# Notebook: a minibinder against the transcriptional regulator NimR

The target is the HTH-type transcriptional regulator NimR from Thermodesulfobacteriota; the sequence may be one domain of it.

Target sequence: MDVILDMIQALDTAPLQLPVPQDERLLKITAHIIQNPACQRRLDEWGHIIGATSRTLTRLFHKETGMSFSQWRQQARLLEALRQLACGESVTSVAMNLGYDSVSAFVAMFRKNLGSTPGQYFNSPPYK

Starting binder sequence: DTHEQAREIGRRLRKRYPEYEVIAAAKRGNEILILLRDKKNPLKQSAHVIKPENIEKVLKALQ

Computed backbone of the complex, before any changes:
């Protein structure tokens, strides 16, 4: 394990990480979510697509990632939100890109999980 | 300043750990946000916040 990355993680009180499953069906689901972060497909719908029961997928998700499918997807969306905001995307654009019906719904989710609004998170100056 | 420190951390991370993509190294108030993704597995992503009291420690460790 890399000592410097361990040090950065140890200095961070609440790192946001995306746990990676090993089961091939979960990999298919999680890869789709990463490529399509606005995806609203429920786990039972995923079950029909990949040939597994929602009960099996629920158990595997918890076992292999430590979180529910909904929690995992929200974490993936948070990481993507952070990426887009850091690249200068507007809060409105980010909300739309992540599939939120409204900017206020996105802001509420972001604030609940990260403790500040998306507009305040980076404190980026508007001009030089 | 914190913005310049963030850019330097990003530069040193990219040099030291070529297996990771540094998606962002950005100022967050007086803190620095680092977004990382494994180049071989894009599912391996993380976000880290470096508090101001630790910025110089991280820079020194990345020399």
């Amino acid at each position: 394990m890399d000592v410097i990355l361990d040090m950065i993680q140890a200095l961070d009180t609440a790192p946001l990480q995306l746990p990676v499953p090993q089961d091939e069906r979960l990999l298919k689901i999680t890869a789709h979510i990463i490529q399509n972060p606005a995806c609203q497909r429920r786990l039972d719908e995923w079950g029909h697509i990949i040939g597994a029961t929602s009960r099996t997928l629920t158990r595997l998700f918890h076992k292999e990632t430590g979180m529910s499918f909904s929690q995992w997807r929200q974490q993936a969306r948070l990481l993507e939100a952070l990426r887009q905001l850091a690249c200068g995307e507007s809060v409105t654009s980010v909300a739309m890109n992540l599939g939120y019906d409204s900017v206020s719904a996105f802001v509420a989710m972001f604030r609940k999980n990260l403790g500040s609004t998306p507009g305040q998170y980076f404190n980026s100056p508007p001009y030089k | 300043d914190t913005h310049e420190q963030a850019r330097e951390i990003g530069r040193r991370l990219r040099k030291r750990y070529p297996e990771y993509e540094v998606i962002a190294a950005a100022k967050r108030g007086n803190e620095i946000l680092i977004l990382l993704r494994d180049k071989k597995n894009p599912l391996k992503q993380s976000a880290h916040v470096i508090k101001p009291e630790n910025i110089e420690k991280v820079l020194k460790a990345l020399q």

Both the structures and the binding outcomes below are computed from modeled complexes of target and binder; none of them was measured.

## Helix 2 and the loop after helix 1

The first variant carried V58I. Val58 sits on the binder's second helix, where it packed against the target's Ile8. What V58I did, basically, was leave predicted binding as it was, so the starting design remained the current lead. Ile58 kept Ile8 and also reached the target's Met7 and Leu11, while the binder's Ala61 lost its own contact with Met7. Valine and isoleucine are both greasy and differ by a single carbon, so the swap probably changed little in a patch that was already hydrophobic.

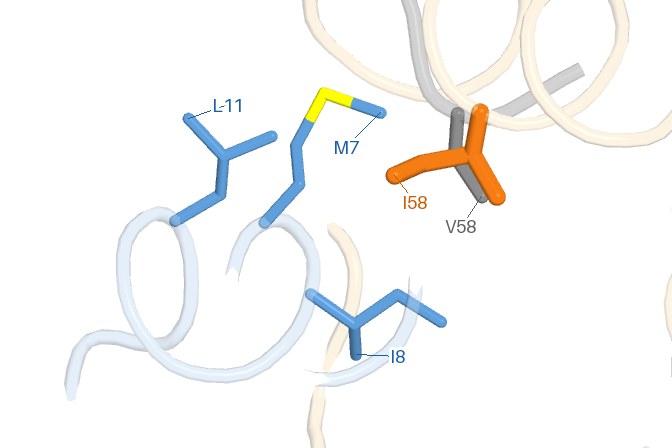
Close-up of V58I, with the old side chain in gray, the new one in orange and the target's Met7, Ile8 and Leu11 in blue. Only one of the repeated predictions is pictured each time, with dashes for its possible hydrogen bonds; the description keeps to bonds found in a majority of the models.

Next came Y17V, in the loop that follows helix 1. Tyr17 of the binder had rested on the target's Ile4. The Y17V variant was predicted to bind the target better, and it became the current lead. Val17 settled against the target's Asp2 and Leu5 instead of Ile4. The likely reason is size: a compact side chain seems to suit this spot better than a large aromatic ring.

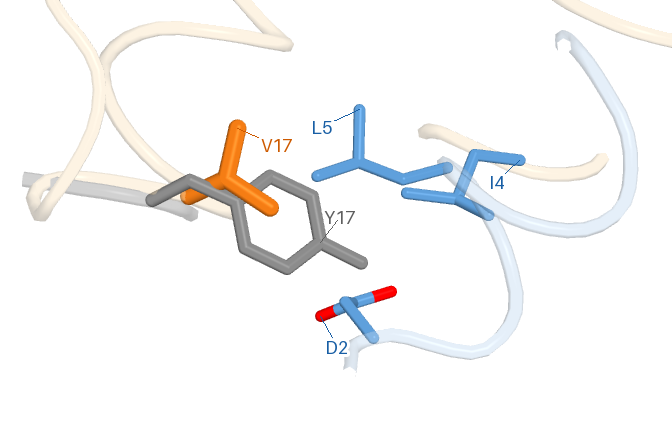
Close-up of Y17V, with the target's Asp2, Ile4 and Leu5 drawn.

## Strands 1 and 2, and the loop beyond

K27Q changed a residue on strand 1. In the current lead, Lys27 made only slight contact with the target's Phe122. When K27Q was put into the binder, predicted affinity for the target held, and the lead did not change. Gln27 touched Phe122 and Asn123 just as lightly, and the neighboring Gly29 gained a backbone hydrogen bond to Asn123. Lysine's positive charge had no acidic partner among these contacts, which may be why a neutral side chain served equally well.

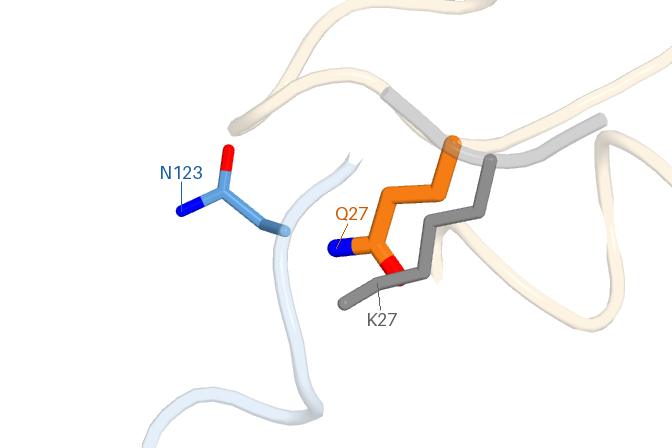
Close-up of K27Q, with the target's Asn123 drawn.

The following variant paired L35I + K44F. Leu35, on strand 2, packed on the target's Leu82 and Arg83; Lys44, in the loop before strand 3, only grazed Val20. L35I + K44F was expected to weaken binding, and the variant was set aside. Ile35 held on to Leu82 and Arg83, and Phe44 packed more fully on Val20. The binder's Val17 also picked up Ile4, but Leu43, next door to the new phenylalanine, lost the target's Trp72. A bulky ring at 44 may have disturbed that neighbor, although the two mutations were never separated and the blame can't be assigned.

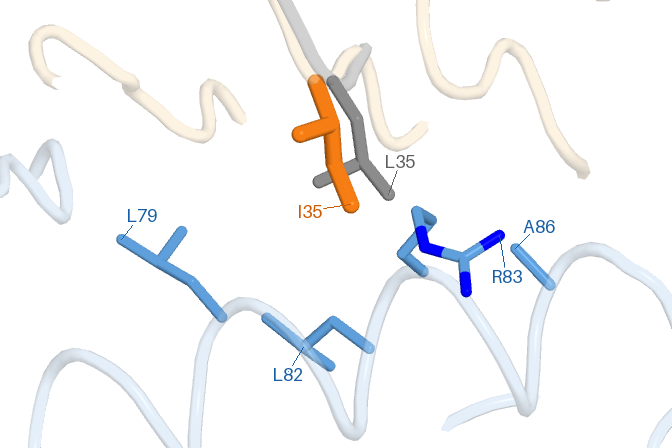
Close-up of L35I, with the target's Leu79, Leu82, Arg83 and Ala86 drawn.

A25R returned to strand 1. Ala25 had no lasting contact with the target. What A25R did, basically, was boost predicted binding, and the variant became the current lead. The contacts explain this only in part: Arg25 itself just brushed the target's Ala86, while the binder's Ala24 gained packing on Arg83 and Ala26 gained packing on Ala86. A long side chain can reach where alanine's single methyl group can't, and that extra reach is a plausible, modest reason for the gain.

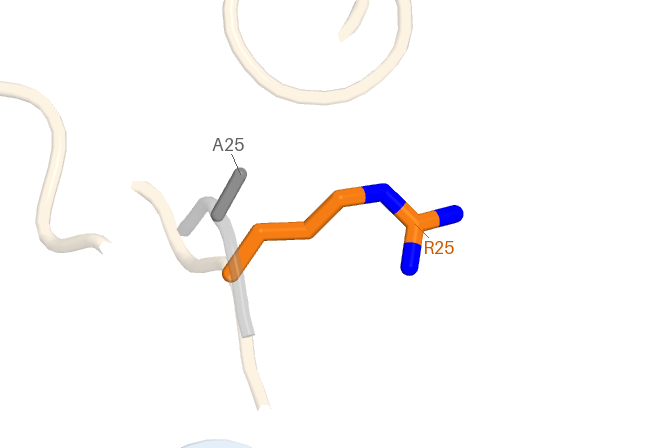
Close-up of A25R; no target residue is close enough to be drawn.

## Strand 3 and its neighbors

H48N was tried on strand 3. His48 of the binder lay against the target's Ile8 and Gln9. The H48N variant was predicted to bind the target about as well as the lead, which stayed in place. Asn48 kept Ile8 but gave up Gln9, and the adjacent Ser46 lost its packing on Gln17. Asparagine is smaller than histidine yet still polar, so the contacts it dropped were perhaps not worth much here.

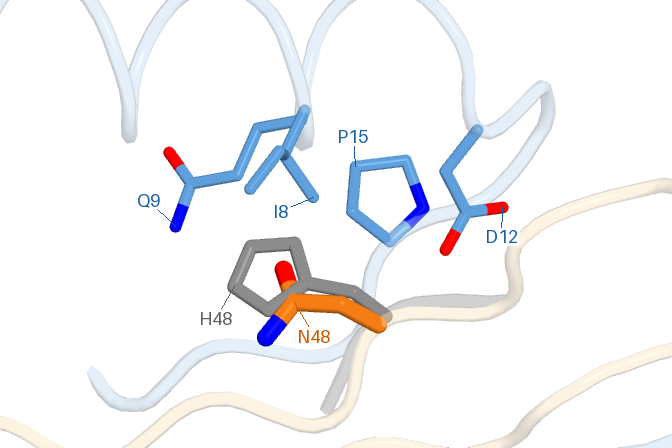
Close-up of H48N, with the target's Ile8, Gln9, Asp12 and Pro15 drawn.

A47L + E53R came next. Ala47 sits on strand 3, where its backbone pairs with the backbone of the target's Leu16. Glu53, at the start of helix 2, had no steady contact with the target. When A47L + E53R went into the binder, predicted affinity for the target fell by a large margin, and the lead was kept. Leu47 preserved the backbone pairing and added packing on Leu16, and Arg53 still touched nothing. Elsewhere, the binder's His48 gained a hydrogen bond to Asp12, but Ala26 lost Ala86, Leu35 lost Leu82, and Arg28 lost the side-chain hydrogen bond it had made to the backbone of Tyr121. Leucine's added bulk may have pushed the strand out of its best fit, though with two mutations made together that remains a suspicion.

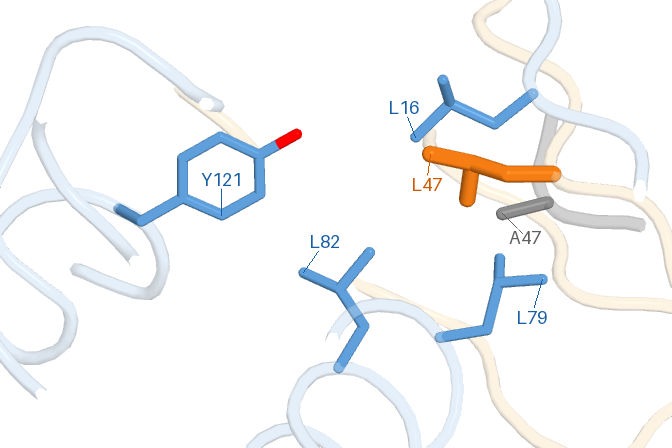
Close-up of A47L, with the target's Leu16, Leu79, Leu82 and Tyr121 drawn.

The next variant joined R28K + H48F. Arg28, on strand 1, packed on the target's Tyr121 and hydrogen-bonded to its backbone, and His48 again covered Ile8 and Gln9. R28K + H48F was expected to leave binding as is, so nothing was carried forward. Lys28 still packed on Tyr121 but without the hydrogen bond. Phe48 kept Ile8 and Gln9 and added Asp12. Around them, the binder's Leu33 gained Leu82, Leu36 gained Leu5 and Ser46 gained a hydrogen bond to Gln9, while Val17 lost Leu5, Ala61 lost Met7 and Leu62 lost Ile4. Gains and losses may simply have offset each other.

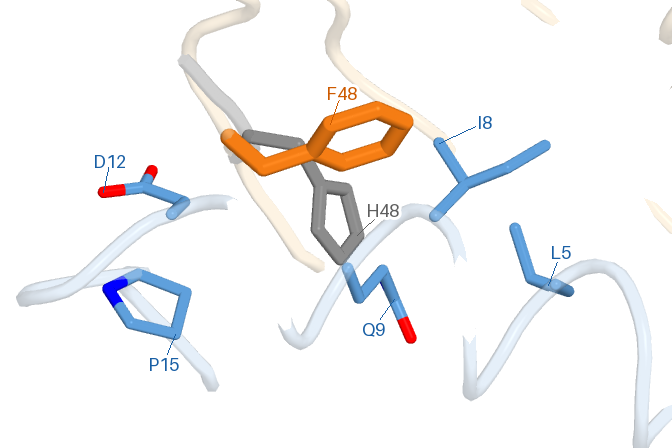
Close-up of H48F, with the target's Leu5, Ile8, Gln9, Asp12 and Pro15 drawn.

H48N then reappeared with a partner, as H48N + N54D. Asn54, on helix 2, packed on the target's Leu11. What H48N + N54D did, basically, was leave predicted binding as it was, and the lead stood. Asn48 behaved as it had alone, keeping Ile8 and losing Gln9, with Ser46 again off Gln17. Asp54 still packed on Leu11. Asparagine and aspartate are nearly the same size, which probably explains why a contact that rests on packing survived the new charge.

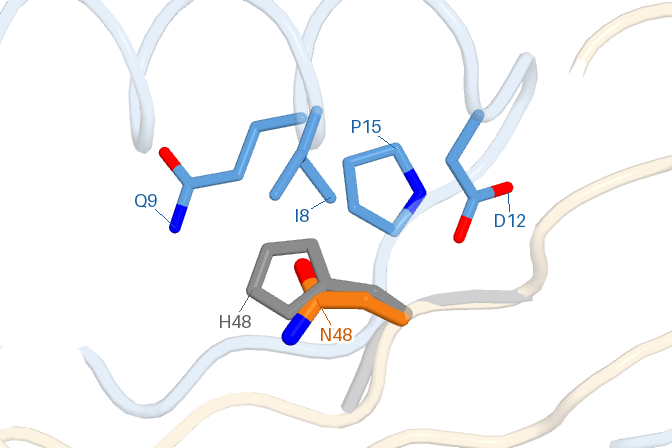
Close-up of H48N, with the target's Ile8, Gln9, Asp12 and Pro15 drawn.

## The far end of helix 2

A61L enlarged a side chain near the binder's C-terminus. Ala61 packed on the target's Met7. The A61L variant was predicted to bind the target about as well as the lead, which was not replaced. Leu61 packed on Met7 too. Nearby, the binder's Asn54 gained a side-chain hydrogen bond to the backbone of Leu11, Leu62 moved from Ile4 to Ile8, and His48 lost Ile8. The larger greasy side chain found no new target residue of its own, which may be why its size brought no predicted benefit.

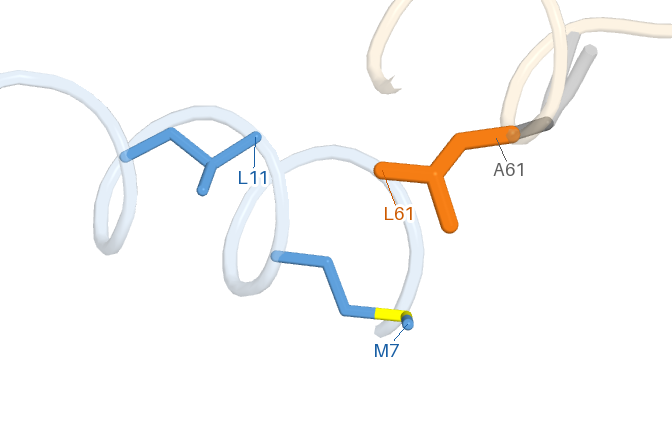
Close-up of A61L, with the target's Met7 and Leu11 drawn.

## Strand 1 again, with strand 3 beside it

I23A + A24D changed two neighbors on strand 1. Both Ile23 and Ala24 had packed on the target's Arg83. When I23A + A24D was put into the binder, predicted affinity for the target rose, and this variant became the current lead. Ala23 only skimmed Arg83 and Cys87, and Asp24 only skimmed Ala86. The binder's Arg25, however, now packed on Ala86 and made a side-chain hydrogen bond to the backbone of Leu85, and Leu13 gained Ile8. In exchange, Ala26 lost Ala86, and Arg28 lost both its packing on Tyr121 and its side-chain hydrogen bond there. An acidic residue in the neighborhood of the positively charged Arg83 could help through general charge attraction, but no direct contact showed it, and the two mutations were not told apart.

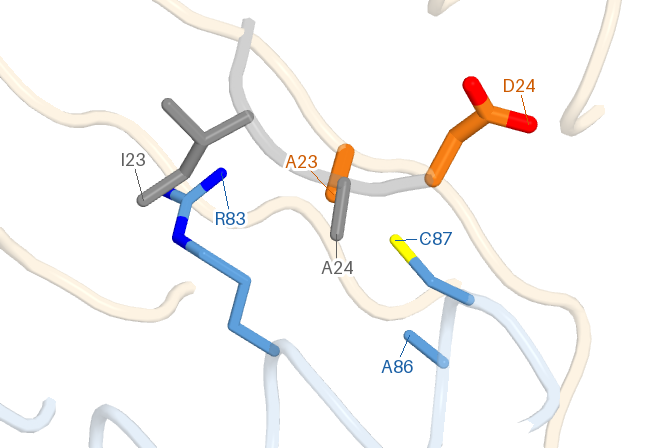
Close-up of I23A + A24D, with the target's Arg83, Ala86 and Cys87 drawn.

Y20I + A47G followed. Tyr20, on strand 1, packed on the target's Leu5; Ala47 packed on Leu16 and paired with it backbone to backbone. Y20I + A47G was expected to leave binding as is, and the lead was unchanged. Ile20 made only faint contact with Leu5, and Gly47 lost the side-chain packing but kept the pairing. The binder's Val17 also lost Leu5, and Ser46 lost Gln17. The surviving backbone pairing, which needs no side chain, may have helped the variant hold its ground.

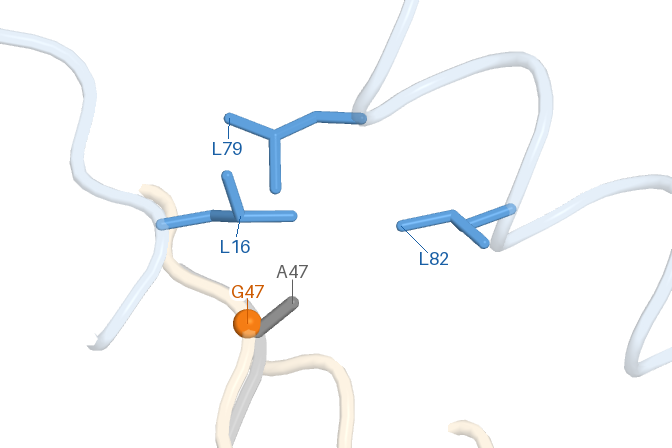
Close-up of A47G, with the target's Leu16, Leu79 and Leu82 drawn.

D24E + R25Q tested the two newest polar positions. Asp24 skimmed Ala86, while Arg25 packed on Ala86 and Phe122 and hydrogen-bonded to the backbone of Leu85. What D24E + R25Q did, basically, was leave predicted binding as it was, so the lead stayed. Glu24 touched Ala86 as lightly as before. Gln25 kept Ala86 and Phe122, with its hydrogen bond now going to the backbone of Ala86. Glutamine is uncharged but still long and polar, and that may be enough at 25.

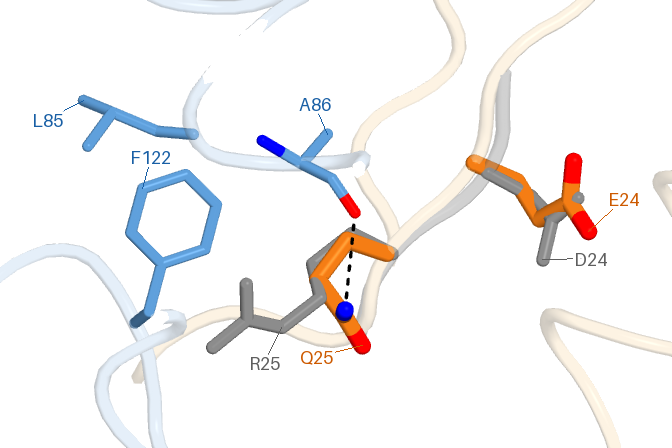
Close-up of D24E + R25Q, with the target's Leu85, Ala86 and Phe122 drawn.

## Helix 1 and the loop after it

R16K + R25K swapped two arginines for lysines. Arg16, at the end of helix 1, packed on the target's Ile4, and Arg25 made the contacts just described. The R16K + R25K variant was predicted to bind the target about as well as the lead, which was retained. Lys16 stayed on Ile4. Lys25 stayed on Ala86 and Phe122 but lost the hydrogen bond to Leu85. The binder's His48 gained Asp12, and Lys57 lost Met7. Both swaps preserved positive charge and most of the length, a likely reason for the small effect.

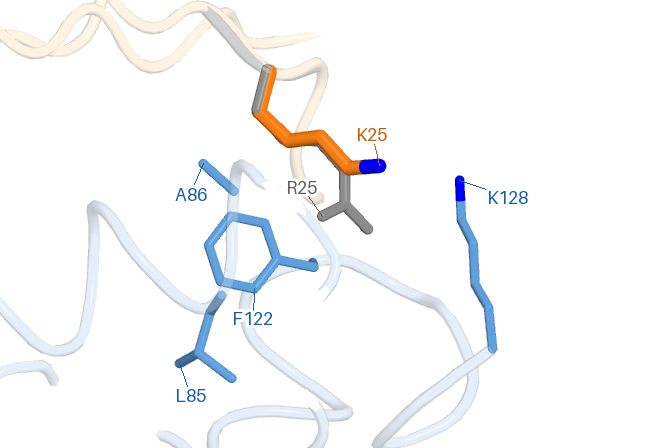
Close-up of R25K, with the target's Leu85, Ala86, Phe122 and Lys128 drawn.

R16E + P42A reversed the charge at 16 and trimmed a loop residue. Arg16 lay on Ile4, and Pro42 barely met Ile34. When R16E + P42A went into the binder, predicted affinity for the target held, and the lead did not move. Glu16 had no steady contact with the target, and Ala42 met Ile34 as faintly as proline had. The binder's Val58 gained Met7 while Lys57 lost it. Ile4 carries no charge, so the packing given up at 16 was perhaps only a minor contribution.

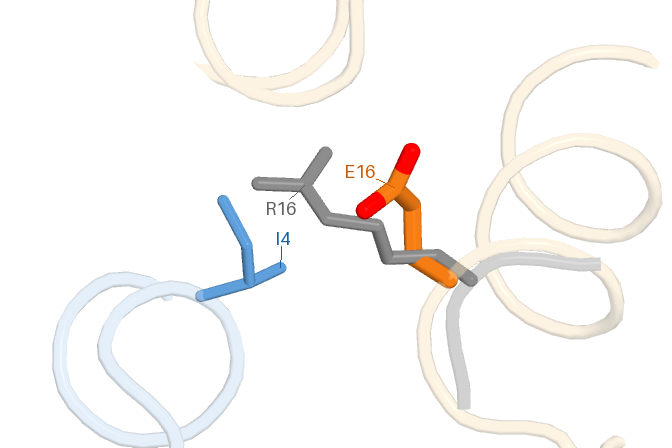
Close-up of R16E, with the target's Ile4 drawn.

V17A revisited the loop after helix 1, where Val17 packed on the target's Leu5. V17A was expected to leave binding as is, and it was not carried forward. Ala17 had no steady contact with the target. The binder's His48 gained Asp12, and Val58 exchanged Ile8 for Met7, which Lys57 lost. Alanine is small like valine, so avoiding bulk at 17 may matter more than the contact with Leu5.

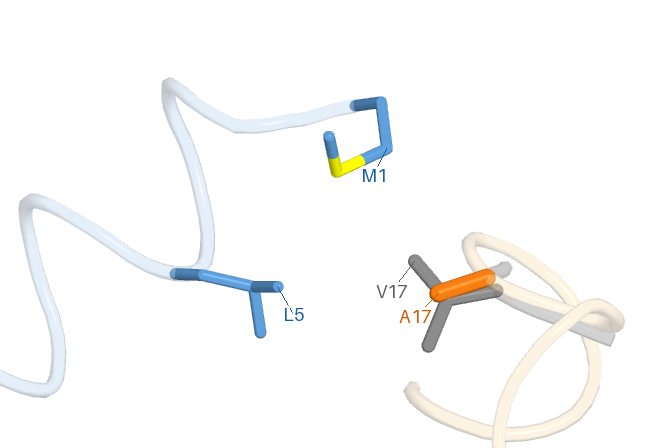
Close-up of V17A, with the target's Met1 and Leu5 drawn.

The overall best was the I23A + A24D variant, which also carried Y17V and A25R. It was predicted to bind far better than the starting design.

Final binder sequence: DTHEQAREIGRRLRKRVPEYEVADRAKRGNEILILLRDKKNPLKQSAHVIKPENIEKVLKALQ

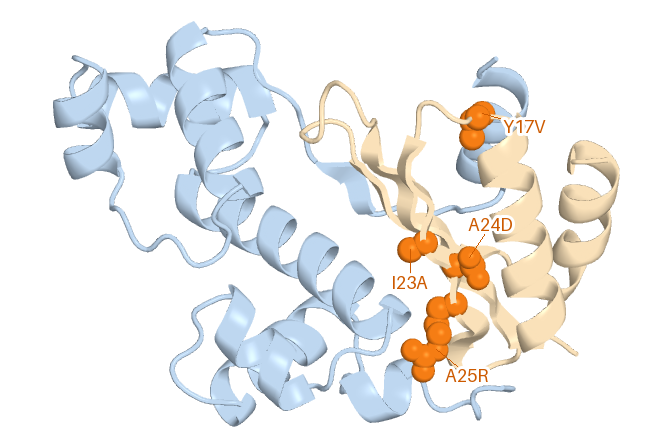
The whole final complex, with the target in pale blue, the binder in pale orange and the side chains that differ from the start as orange spheres.

## What this target wants from a binder

The predictions favor a mostly greasy surface framed by backbone pairing. In the final model, the binder's Leu43 fills a pocket lined by the target's Val20, Thr30, Ile34 and Trp72, while Leu33 and Leu35 cover Leu82 with Phe122 and Arg83 on either side. These positions call for hydrophobic side chains. On helix 2, Val58, Ala61 and Leu62 meet Met7, Ile8 and Ile4; extra size at 58 or 61 brought no predicted gain.

Strand 3 pairs with the target's strand through Gln45 and Ala47, opposite Leu18 and Leu16. A small residue looks safest at 47: glycine was tolerated alongside Y20I, whereas leucine appeared in the variant with the steep predicted loss, though E53R was there too. Position 48 accepted histidine, asparagine or phenylalanine.

On strand 1, the predictions favor a long polar side chain at 25, whether arginine, glutamine or lysine, over alanine. Alanine at 23 with an acid at 24 did well as a pair, and either acid served at 24. At 17, a small side chain is favored over tyrosine. Position 16 tolerated even a reversed charge.

What to avoid, on these predictions, is bulk at 17 and probably at 47. Phenylalanine at 44 also deserves caution, since it came with a predicted loss that L35I may have shared.